# Side-chain swaps in a nanobody against a DUF4440 domain-containing protein

The target is a DUF4440 domain-containing protein: MPTDDDLAIVTDCERALLTGAVRGDRLSAGLLLHEDFHEFGASGVVWDRESILQMMEDEAASGPVDIRAEQLVASGLAPGVVLVTYDSVTPSRRAHRSSVWVRSGGRWQVRHHQGTVVADEAVDGGPGAGAGTGSERTA

The starting nanobody, numbered sequentially rather than by an antibody scheme: QLQLVESGGGLVQAGGSLRLSCTASGSPAYMGWFRQGPGKEREFVAYIILFIGGTYYADSVKGRFTISRDNAKNTLYLQMNSLKSEDTAVYYCAALDKNESSEYVWGKGTRVTVSS

A model of the two together, with the target as the first chain:
């Protein structure tokens, strides 16, 4: 079962993926993503590893990243498997988030992420439902 | 190319201390220590995720081992205190290159033997 230190590692990694410094650094962000990473985004867009890395890099290049995590909880599901849940908060929207992290080769990588816009948010998950503006945030 | 040079292994009595060093060339994103005991698979000991800044330990060594880095020398240290016979292993420095790699680059290993 995952240890308290494993939960701390995964918590630190999830929070790092919410920062502009990591999101704008494709190489660092890429080390945290499993090769089979998949996401159902809060806007309804489906992402894989390459498309989410590109989106995060474009987002960070277009302005400051301001994402806050609230009520973040990491819990062990199985040997080498951690679930993280939290609400992400930006100036324009709130979304419920879940991430599944897996241990592979002595490190933790996020394998799957899902976001769901909190009720009275805009259709398609808030700012920039379309391409290029206020894009769907991941992990 | 990322390269790792380890040193500091040796024979020590139980309860004693030993310090391992690993000097890296290049730009590592992760650096850490793994070990392989007799008849066992290689296991995680401690590591640093450099772009996050955190240090992480296996439960079996927490409170006894301290990982640290000298930024000026690009050198990783493992201070091992209160050594036990079950700490006997070949210790490997490992790193991931920031520019690319899904696999760790490994040092040659340094043997630590803890006698009772």
């Amino acid at each position: 079962m995952p240890t308290d230190d494993d939960l701390a590692i995964v918590t630190d990694c999830e929070r790092a993926l919410l920062t502009g410094a990591v999101r704008g650094d494709r190489l660092s962000a890429g080390l945290l993503l499993h090769e089979d990473f998949h996401e159902f985004g809060a806007s309804g867009v489906v992402w894989d590893r390459e498309s989410i890395l590109q989106m995060m890099e474009d987002e960070a290049a277009s302005g400051p990243v301001d994402i806050r995590a609230e009520q973040l909880v990491a819990s062990g599901l199985a040997p080498g498997v951690v679930l993280v849940t939290y609400d992400s908060v930006t100036p324009s929207r709130r979304a419920h988030r879940s991430s599944v992290w897996v241990r592979s080769g002595g490190r933790w990588q996020v394998r799957h992420h899902q976001g769901t816009v909190v009720a009275d948010e805009a259709v398609d998950g808030g700012p920039g439902a379309g391409a290029g503006t206020g894009s769907e945030r991941t992990a | 190319q990322l390269q790792l040079v380890e040193s500091g292994g040796g024979l020590v009595q139980a309860g004693g201390s030993l310090r391992l060093s690993c000097t890296a060339s290049g730009s590592p994103a992760y650096m850490g220590w793994f070990r392989q005991g007799p008849g066992k698979e290689r296991e995680f000991v401690a590591y640093i995720i450099l772009f996050i800044g955190g240090t992480y330990y296996a439960d079996s060594v927490k409170g006894r081992f301290t990982i640290s880095r000298d930024n000026a020398k690009n050198t990783l240290y493992l201070q091992m205190n209160s050594l036990k016979s079950e700490d006997t292993a070949v210790y490997y420095c490992a790193a991931l290159d920031k520019n690319e790699s899904s696999e760790y680059v490994w040092g040659k290993g340094t043997r630590v033997t803890v006698s009772s």

All structures and outcomes described here are computed predictions, and none has been measured.

## 1. Positions 49, 98 and 102

The nanobody takes I to M at position 49, K to Y at position 98 and S to Q at position 102, and comes out far behind in the prediction. In the starting design, our template, K98 makes a salt bridge with target D25 and lies against target L27. I49 only grazes target I9 and C13, as S102 does target R107. Tyrosine cannot replace the charge pair, a plausible cost, but the variant has no reliable pose and the swaps cannot be separated. The template stays.

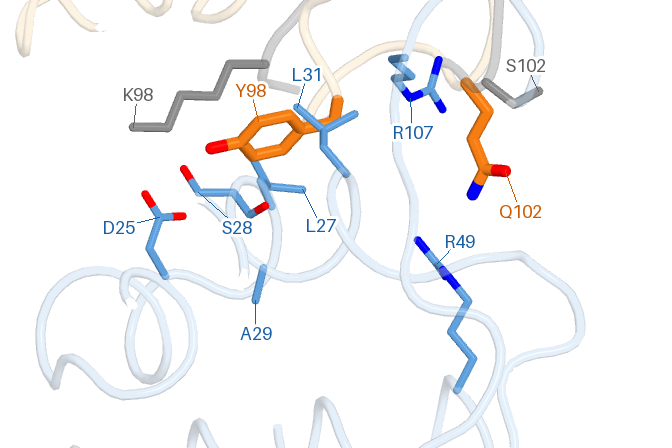
K to Y at position 98 and S to Q at position 102 are laid onto the template's pose near target D25, L27 and R107, with old side chains gray, new ones orange and target residues blue. These views use one predicted model apiece and draw its polar contacts as dashes; the text goes by what most predictions agree on, which may be fewer bonds.

## 2. Positions 51 and 104

Swapping F to M at position 51 and Y to N at position 104 is predicted to be severely damaging, so neither is kept. The template's F51 rests on target S28, L31 and L32, a largely greasy helical patch, while Y104 skims target G105, G106 and R107. The variant cannot be placed with confidence. Flexible methionine may cover the leucines less well than a flat ring, though losing the aromatic at 104 could matter too.

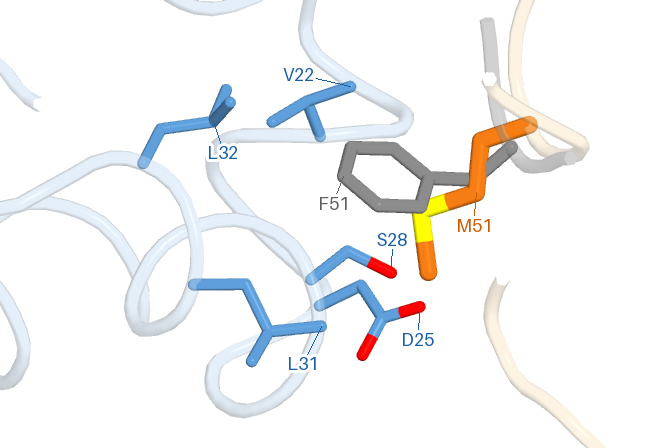
F to M at position 51 is laid onto the template's pose beside target S28, L31 and L32.

## 3. Positions 47 and 96

Y to E at position 47 with L to Q at position 96 is strongly disfavored by the calculation and is dropped. Binder Y47 normally sits against target I9, and binder L96 against target R107. No dependable complex emerges, but both swaps make a packing surface more polar, and a carboxylate is probably a poor neighbour for isoleucine.

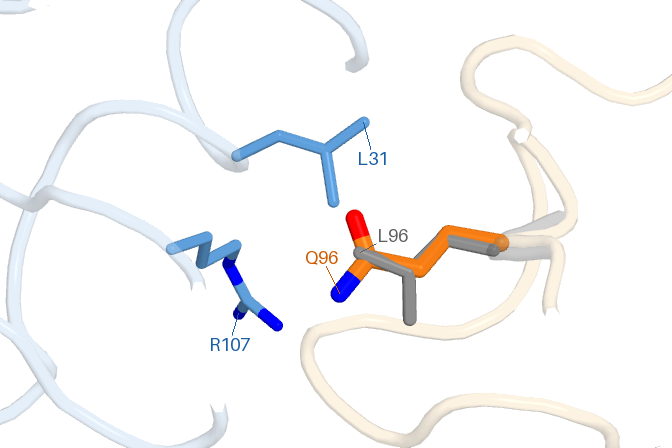
L to Q at position 96 is overlaid on the template's pose near target L31 and R107.

## 4. Positions 47 and 98

Here Y to N at position 47 and K to I at position 98 are predicted to diminish binding sharply. Asparagine offers target I9 much less surface than the tyrosine ring does, and isoleucine cannot take over lysine's pairing with target D25. Without a trustworthy pose or a single swap to compare, neither can be assigned the loss. The template is unchanged.

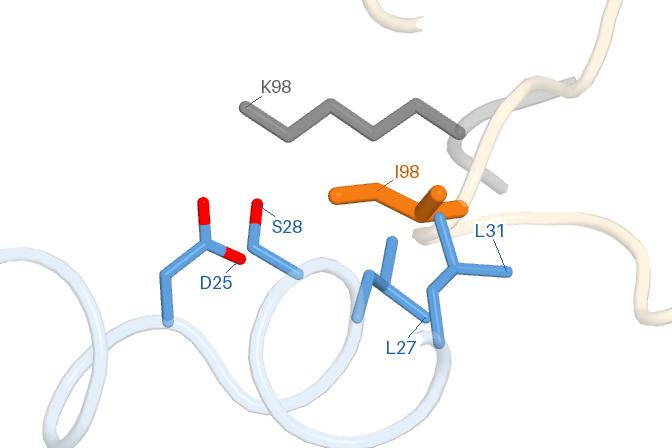
K to I at position 98 is set into the template's pose beside target D25, L27 and S28.

## 5. Positions 96, 98 and 104

A variant with L to Q at position 96, K to S at position 98 and Y to H at position 104 falls far behind in the prediction and is discarded. Its placement is uncertain, so only the old contacts guide us. Serine is uncharged and probably too short to reach target D25 or L27, while glutamine again replaces the leucine against target R107. Histidine's effect beside the target's G105 and G106 is unknown.

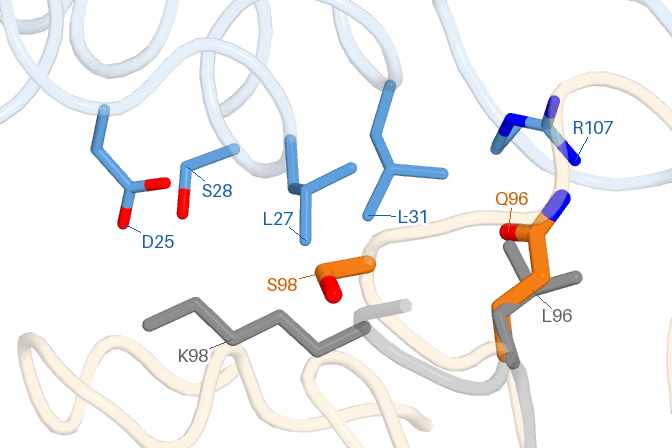
K to S at position 98 and L to Q at position 96 appear on the template's pose with target D25, L27 and R107.

## 6. Position 102

On its own, S to Y at position 102 is predicted to be highly damaging. The binder's serine only brushes target R107, yet replacing it leaves no convincing pose. A light contact evidently does not mean a position is free to change. There may be no room for a ring, or the binder loop may need a small residue to hold its shape. Serine stays.

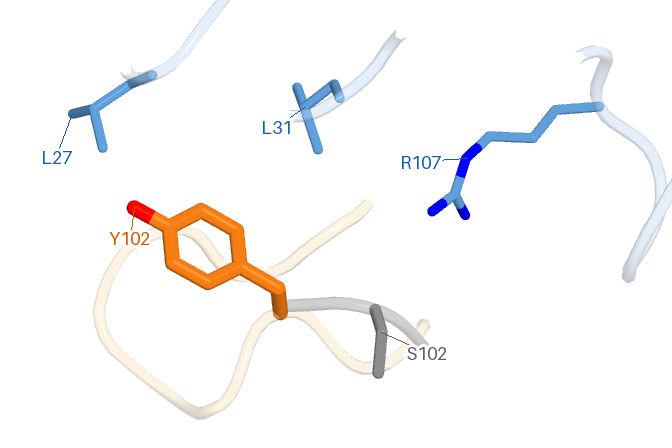
S to Y at position 102 is laid onto the template's pose near target L27, L31 and R107.

## 7. Positions 98, 100 and 104

Combining K to I at position 98, E to N at position 100 and Y to W at position 104 is predicted to be advantageous, and this variant becomes the template. Binder I98 still touches target L27 but gives up the salt bridge to target D25. Where Y104 only skimmed the surface, W104 donates a hydrogen bond to the backbone of target G105, which has no side chain to obstruct the approach. Binder S101 also settles against target L31.

Position 100 has no stable target contact before or after, so contacts do not explain any part it plays. Since I98 is compatible with a good pose here, suspicion for variant 4 shifts toward position 47.

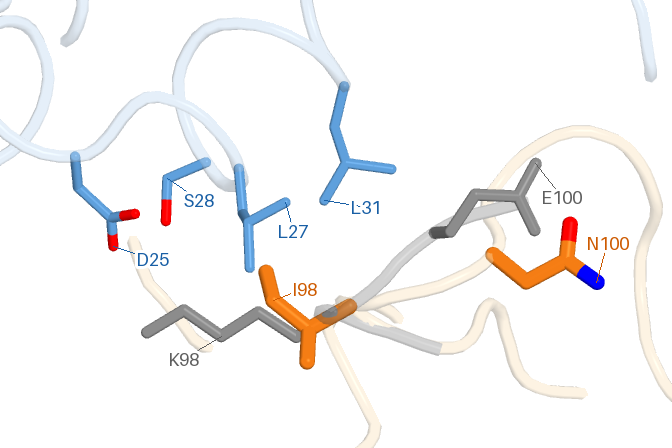
K to I at position 98 and E to N at position 100 are shown with target D25, L27, S28 and L31.

## 8. Position 49

The single swap of I to Y at position 49 is heavily disfavored by the calculation and is not kept. The isoleucine makes only glancing contact with target I9 and C13, which might suggest a gap to fill, but tyrosine yields no credible complex. The space facing this target helix may be too tight for a long, rigid ring with a polar tip.

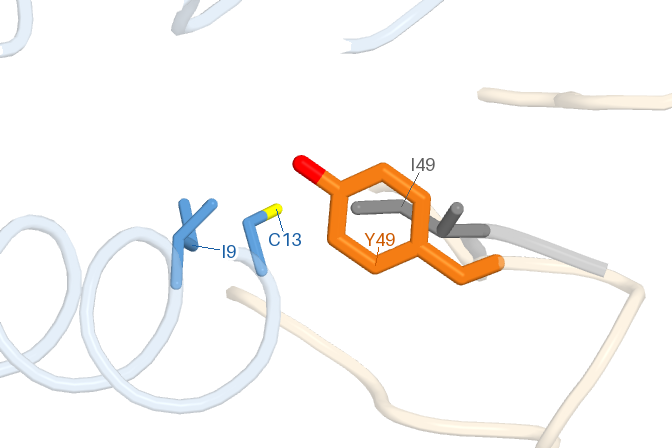
I to Y at position 49 is overlaid on the template's pose next to target I9 and C13.

## 9. Position 98

Changing I to K at position 98 comes out ahead in the prediction and gives the new template. Lysine keeps the contact that isoleucine had with target L27, restores the salt bridge with target D25 and adds a hydrogen bond to target S28. It seems to suit this mixed surface because its methylenes can lie along the leucine while its amine reaches the polar groups. By inference, variant 7 advanced through position 100, position 104 or both, in spite of its isoleucine.

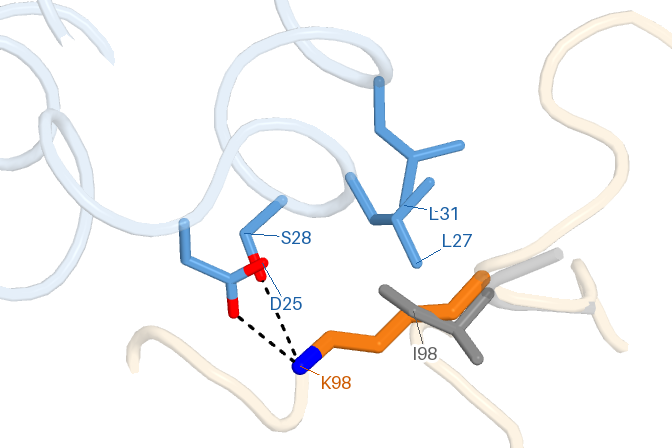
I to K at position 98 is shown beside target D25, L27 and S28.

## 10. Positions 47, 97 and 101

Together, Y to F at position 47, D to N at position 97 and S to R at position 101 are predicted to diminish binding greatly. In the template, which stands, Y47 meets target I9, S101 lies against target L31, and D97 just reaches that same leucine. The variant has no well-defined pose. A bulky cation at 101 could crowd the leucine or repel target R107, although the lost hydroxyl at 47 or lost charge at 97 may also count.

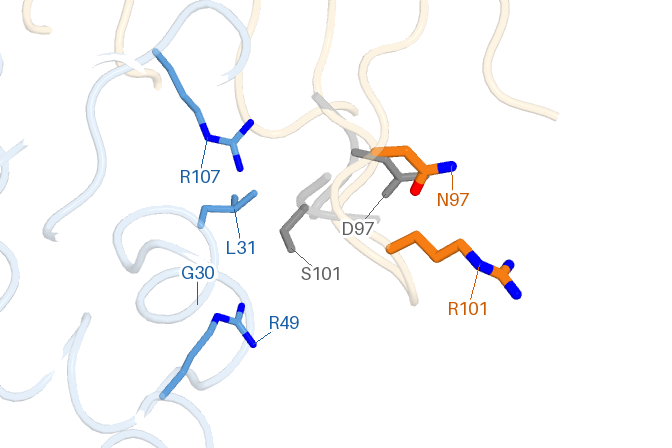
S to R at position 101 and D to N at position 97 are laid onto the template's pose near target G30, L31 and R107.

## 11. Positions 55 and 104

With T to L at position 55 and W to Y at position 104, the variant comes out behind in the prediction, so the template holds. Binder L55 loses threonine's faint touch on target D5. Binder Y104 trades the hydrogen bond to target G105 for one to the backbone of target G106, and also leans on that glycine. Tyrosine can therefore engage this loop. Tryptophan may fit it better, but the swap at 55 could also account for the drop.

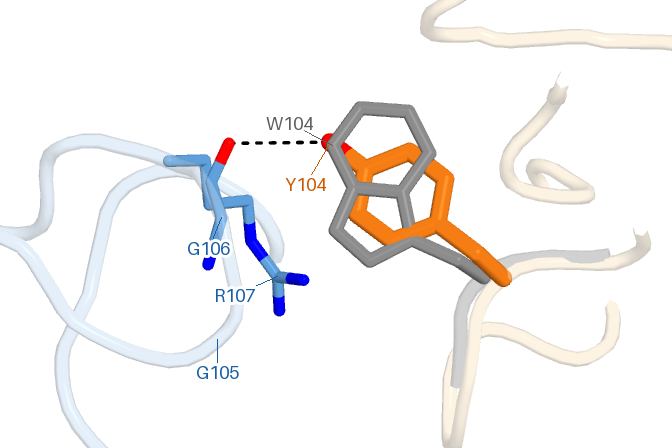
W to Y at position 104 is shown with target G105, G106 and R107.

## 12. Positions 49, 98 and 104

I to M at position 49, K to H at position 98 and W to R at position 104 are jointly predicted to be very damaging, and none is retained. The pose is unresolved. Histidine, shorter and mostly neutral, is unlikely to match lysine's bonds to target D25 and S28. Arginine removes the indole that bonded to target G105 and brings a like charge near target R107. Methionine opposite target I9 and C13 again cannot be judged separately.

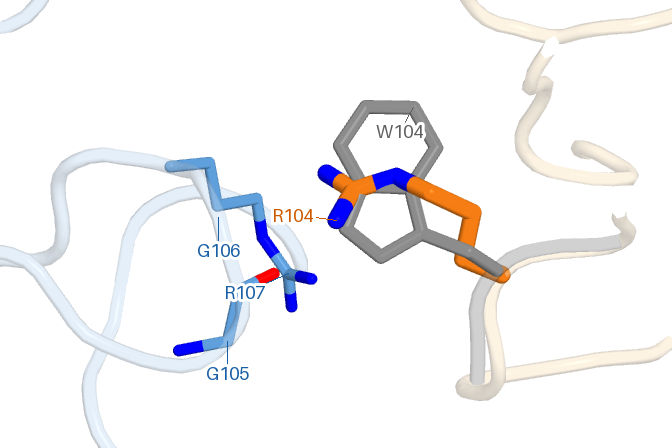
W to R at position 104 is set into the template's pose by target G105, G106 and R107.

## 13. Positions 96 and 99

Swapping L to I at position 96 and N to Y at position 99 is predicted to boost binding, and both enter the template. Binder I96 rests on target R107 as leucine did. Binder Y99 now lies against target L27, which asparagine hardly reached. Covering that leucine with an aromatic ring is the more visible explanation, though the branching of isoleucine could also help shape the binder loop.

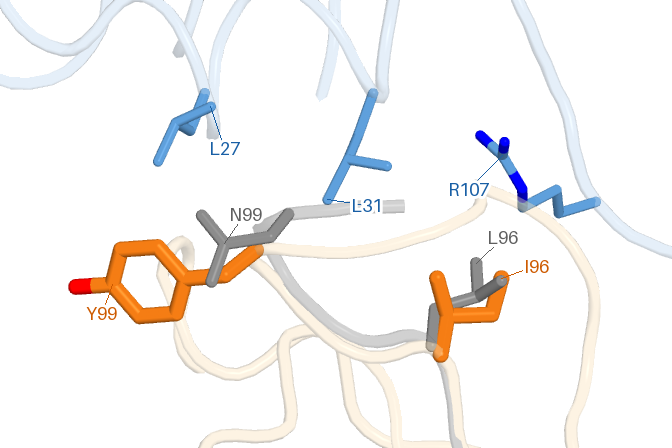
L to I at position 96 and N to Y at position 99 are shown with target L27, L31 and R107.

## 14. Positions 47, 51 and 99

This variant carries Y to I at position 47, F to E at position 51 and Y to S at position 99, and it lands far behind in the prediction. It strips away the binder rings that cover target I9, L32 and L27, respectively, and no secure pose remains. Glutamate probably adds a penalty by bringing charge onto a greasy patch. The template keeps its aromatics.

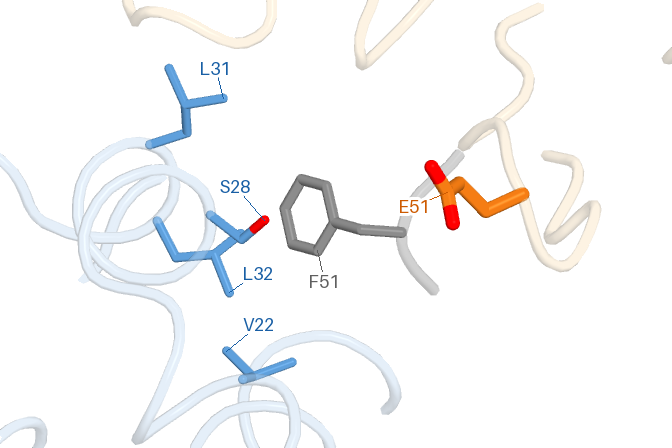
F to E at position 51 is laid onto the template's pose among target V22, S28, L31 and L32.

## 15. Positions 49, 51 and 52

The set of I to W at position 49, F to T at position 51 and I to F at position 52 is strongly disfavored by the calculation and goes no further. Binder I52 fits against target D12, C13 and A16, on the helix that I49 also approaches. Large rings may overfill that space, while threonine would cover less of target S28 and L32. This remains inference, since the variant does not dock convincingly.

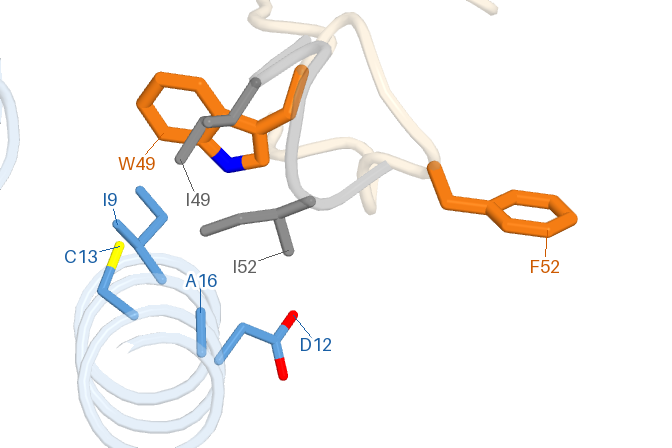
I to F at position 52 and I to W at position 49 appear on the template's pose with target I9, D12, C13 and A16.

## 16. Positions 47, 49 and 55

Y to L at position 47, I to L at position 49 and T to N at position 55 are predicted to diminish binding steeply, leaving the template as it is. The binder side chains facing target I9 stay hydrophobic, and T55 had only a marginal contact with target D5, yet no reliable pose is found. Shape may matter here as much as greasiness, though the contacts do not single out a cause.

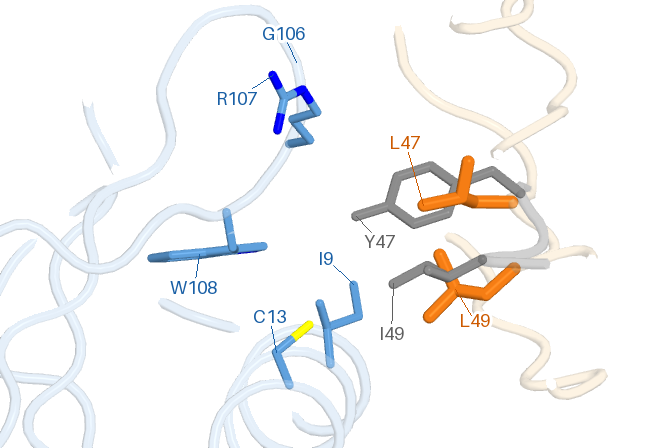
Y to L at position 47 and I to L at position 49 are overlaid on the template's pose near target I9, C13 and W108.

## 17. Positions 98, 99 and 104

Making the swaps K to R at position 98, Y to N at position 99 and W to Y at position 104 puts the variant far behind in the prediction, and it is set aside. Binder R98 keeps the salt bridge to target D25 and the contact with target L27, and adds a hydrogen bond to target S28. However, binder N99 scarcely reaches that leucine, and Y104 again bonds to target G106 in place of G105.

The changes spread further. Binder F51 gains contact with target L31, but Y56 leaves target A8, Y57 loses its backbone hydrogen bond to target D5, and binder D59 comes close to that same negative charge. The whole nanobody may have shifted, at a cost that no one swap can be shown to cause.

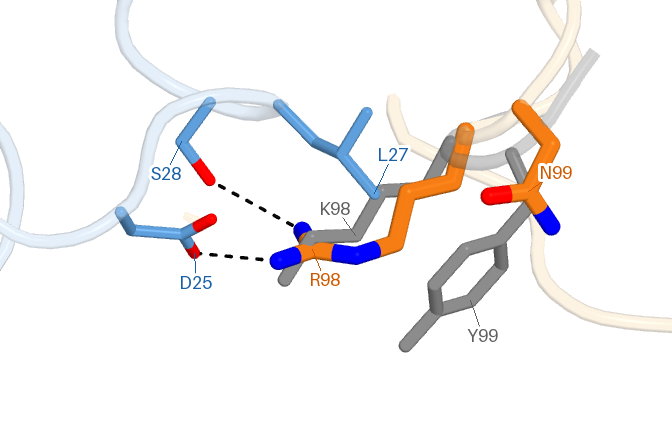
K to R at position 98 and Y to N at position 99 are shown beside target D25, L27 and S28.

## The best design and what the target wants

The best design is variant 13: QLQLVESGGGLVQAGGSLRLSCTASGSPAYMGWFRQGPGKEREFVAYIILFIGGTYYADSVKGRFTISRDNAKNTLYLQMNSLKSEDTAVYYCAAIDKYNSSEWVWGKGTRVTVSS

It differs from the start by L to I at position 96, N to Y at position 99, E to N at position 100 and Y to W at position 104. It comes out far ahead of the start in the prediction, with a confidently modelled interface.

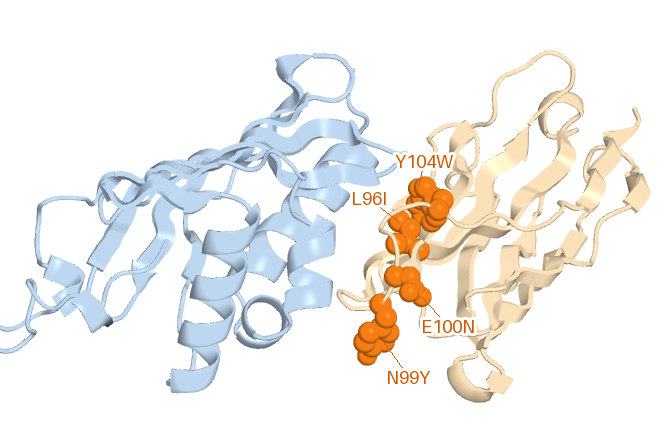
The whole final complex is shown with the target pale blue, the binder pale orange and the side chains that differ from the start as orange spheres.

The predictions favor a binder that covers the target's helical hydrophobic residues with rings: Y47 and Y56 on target I9, F51 on target L32, Y30 on target L31 and Y99 on target L27. Aliphatic side chains complete the packing, with I52 against target C13 and A16, and I96 against target R107.

Among polar contacts, the clearest computed preference is lysine over isoleucine at 98, pairing with target D25. Tryptophan at 104, bonded to the backbone of target G105, also appears favored, though it never changes alone. Binder Y56 bonds to target D12, while K62 and Y57 hold target D5, but no swap tests these positions.

The predictions disfavor tyrosine at 49 or 102, each damaging alone, so isoleucine and serine are the preferred residues there; in the best design, S102 has a backbone hydrogen bond with target R107. Less directly, the combined swaps argue against replacing Y47 or F51, making position 96 polar, shrinking Y99, or placing arginine at 101 or 104.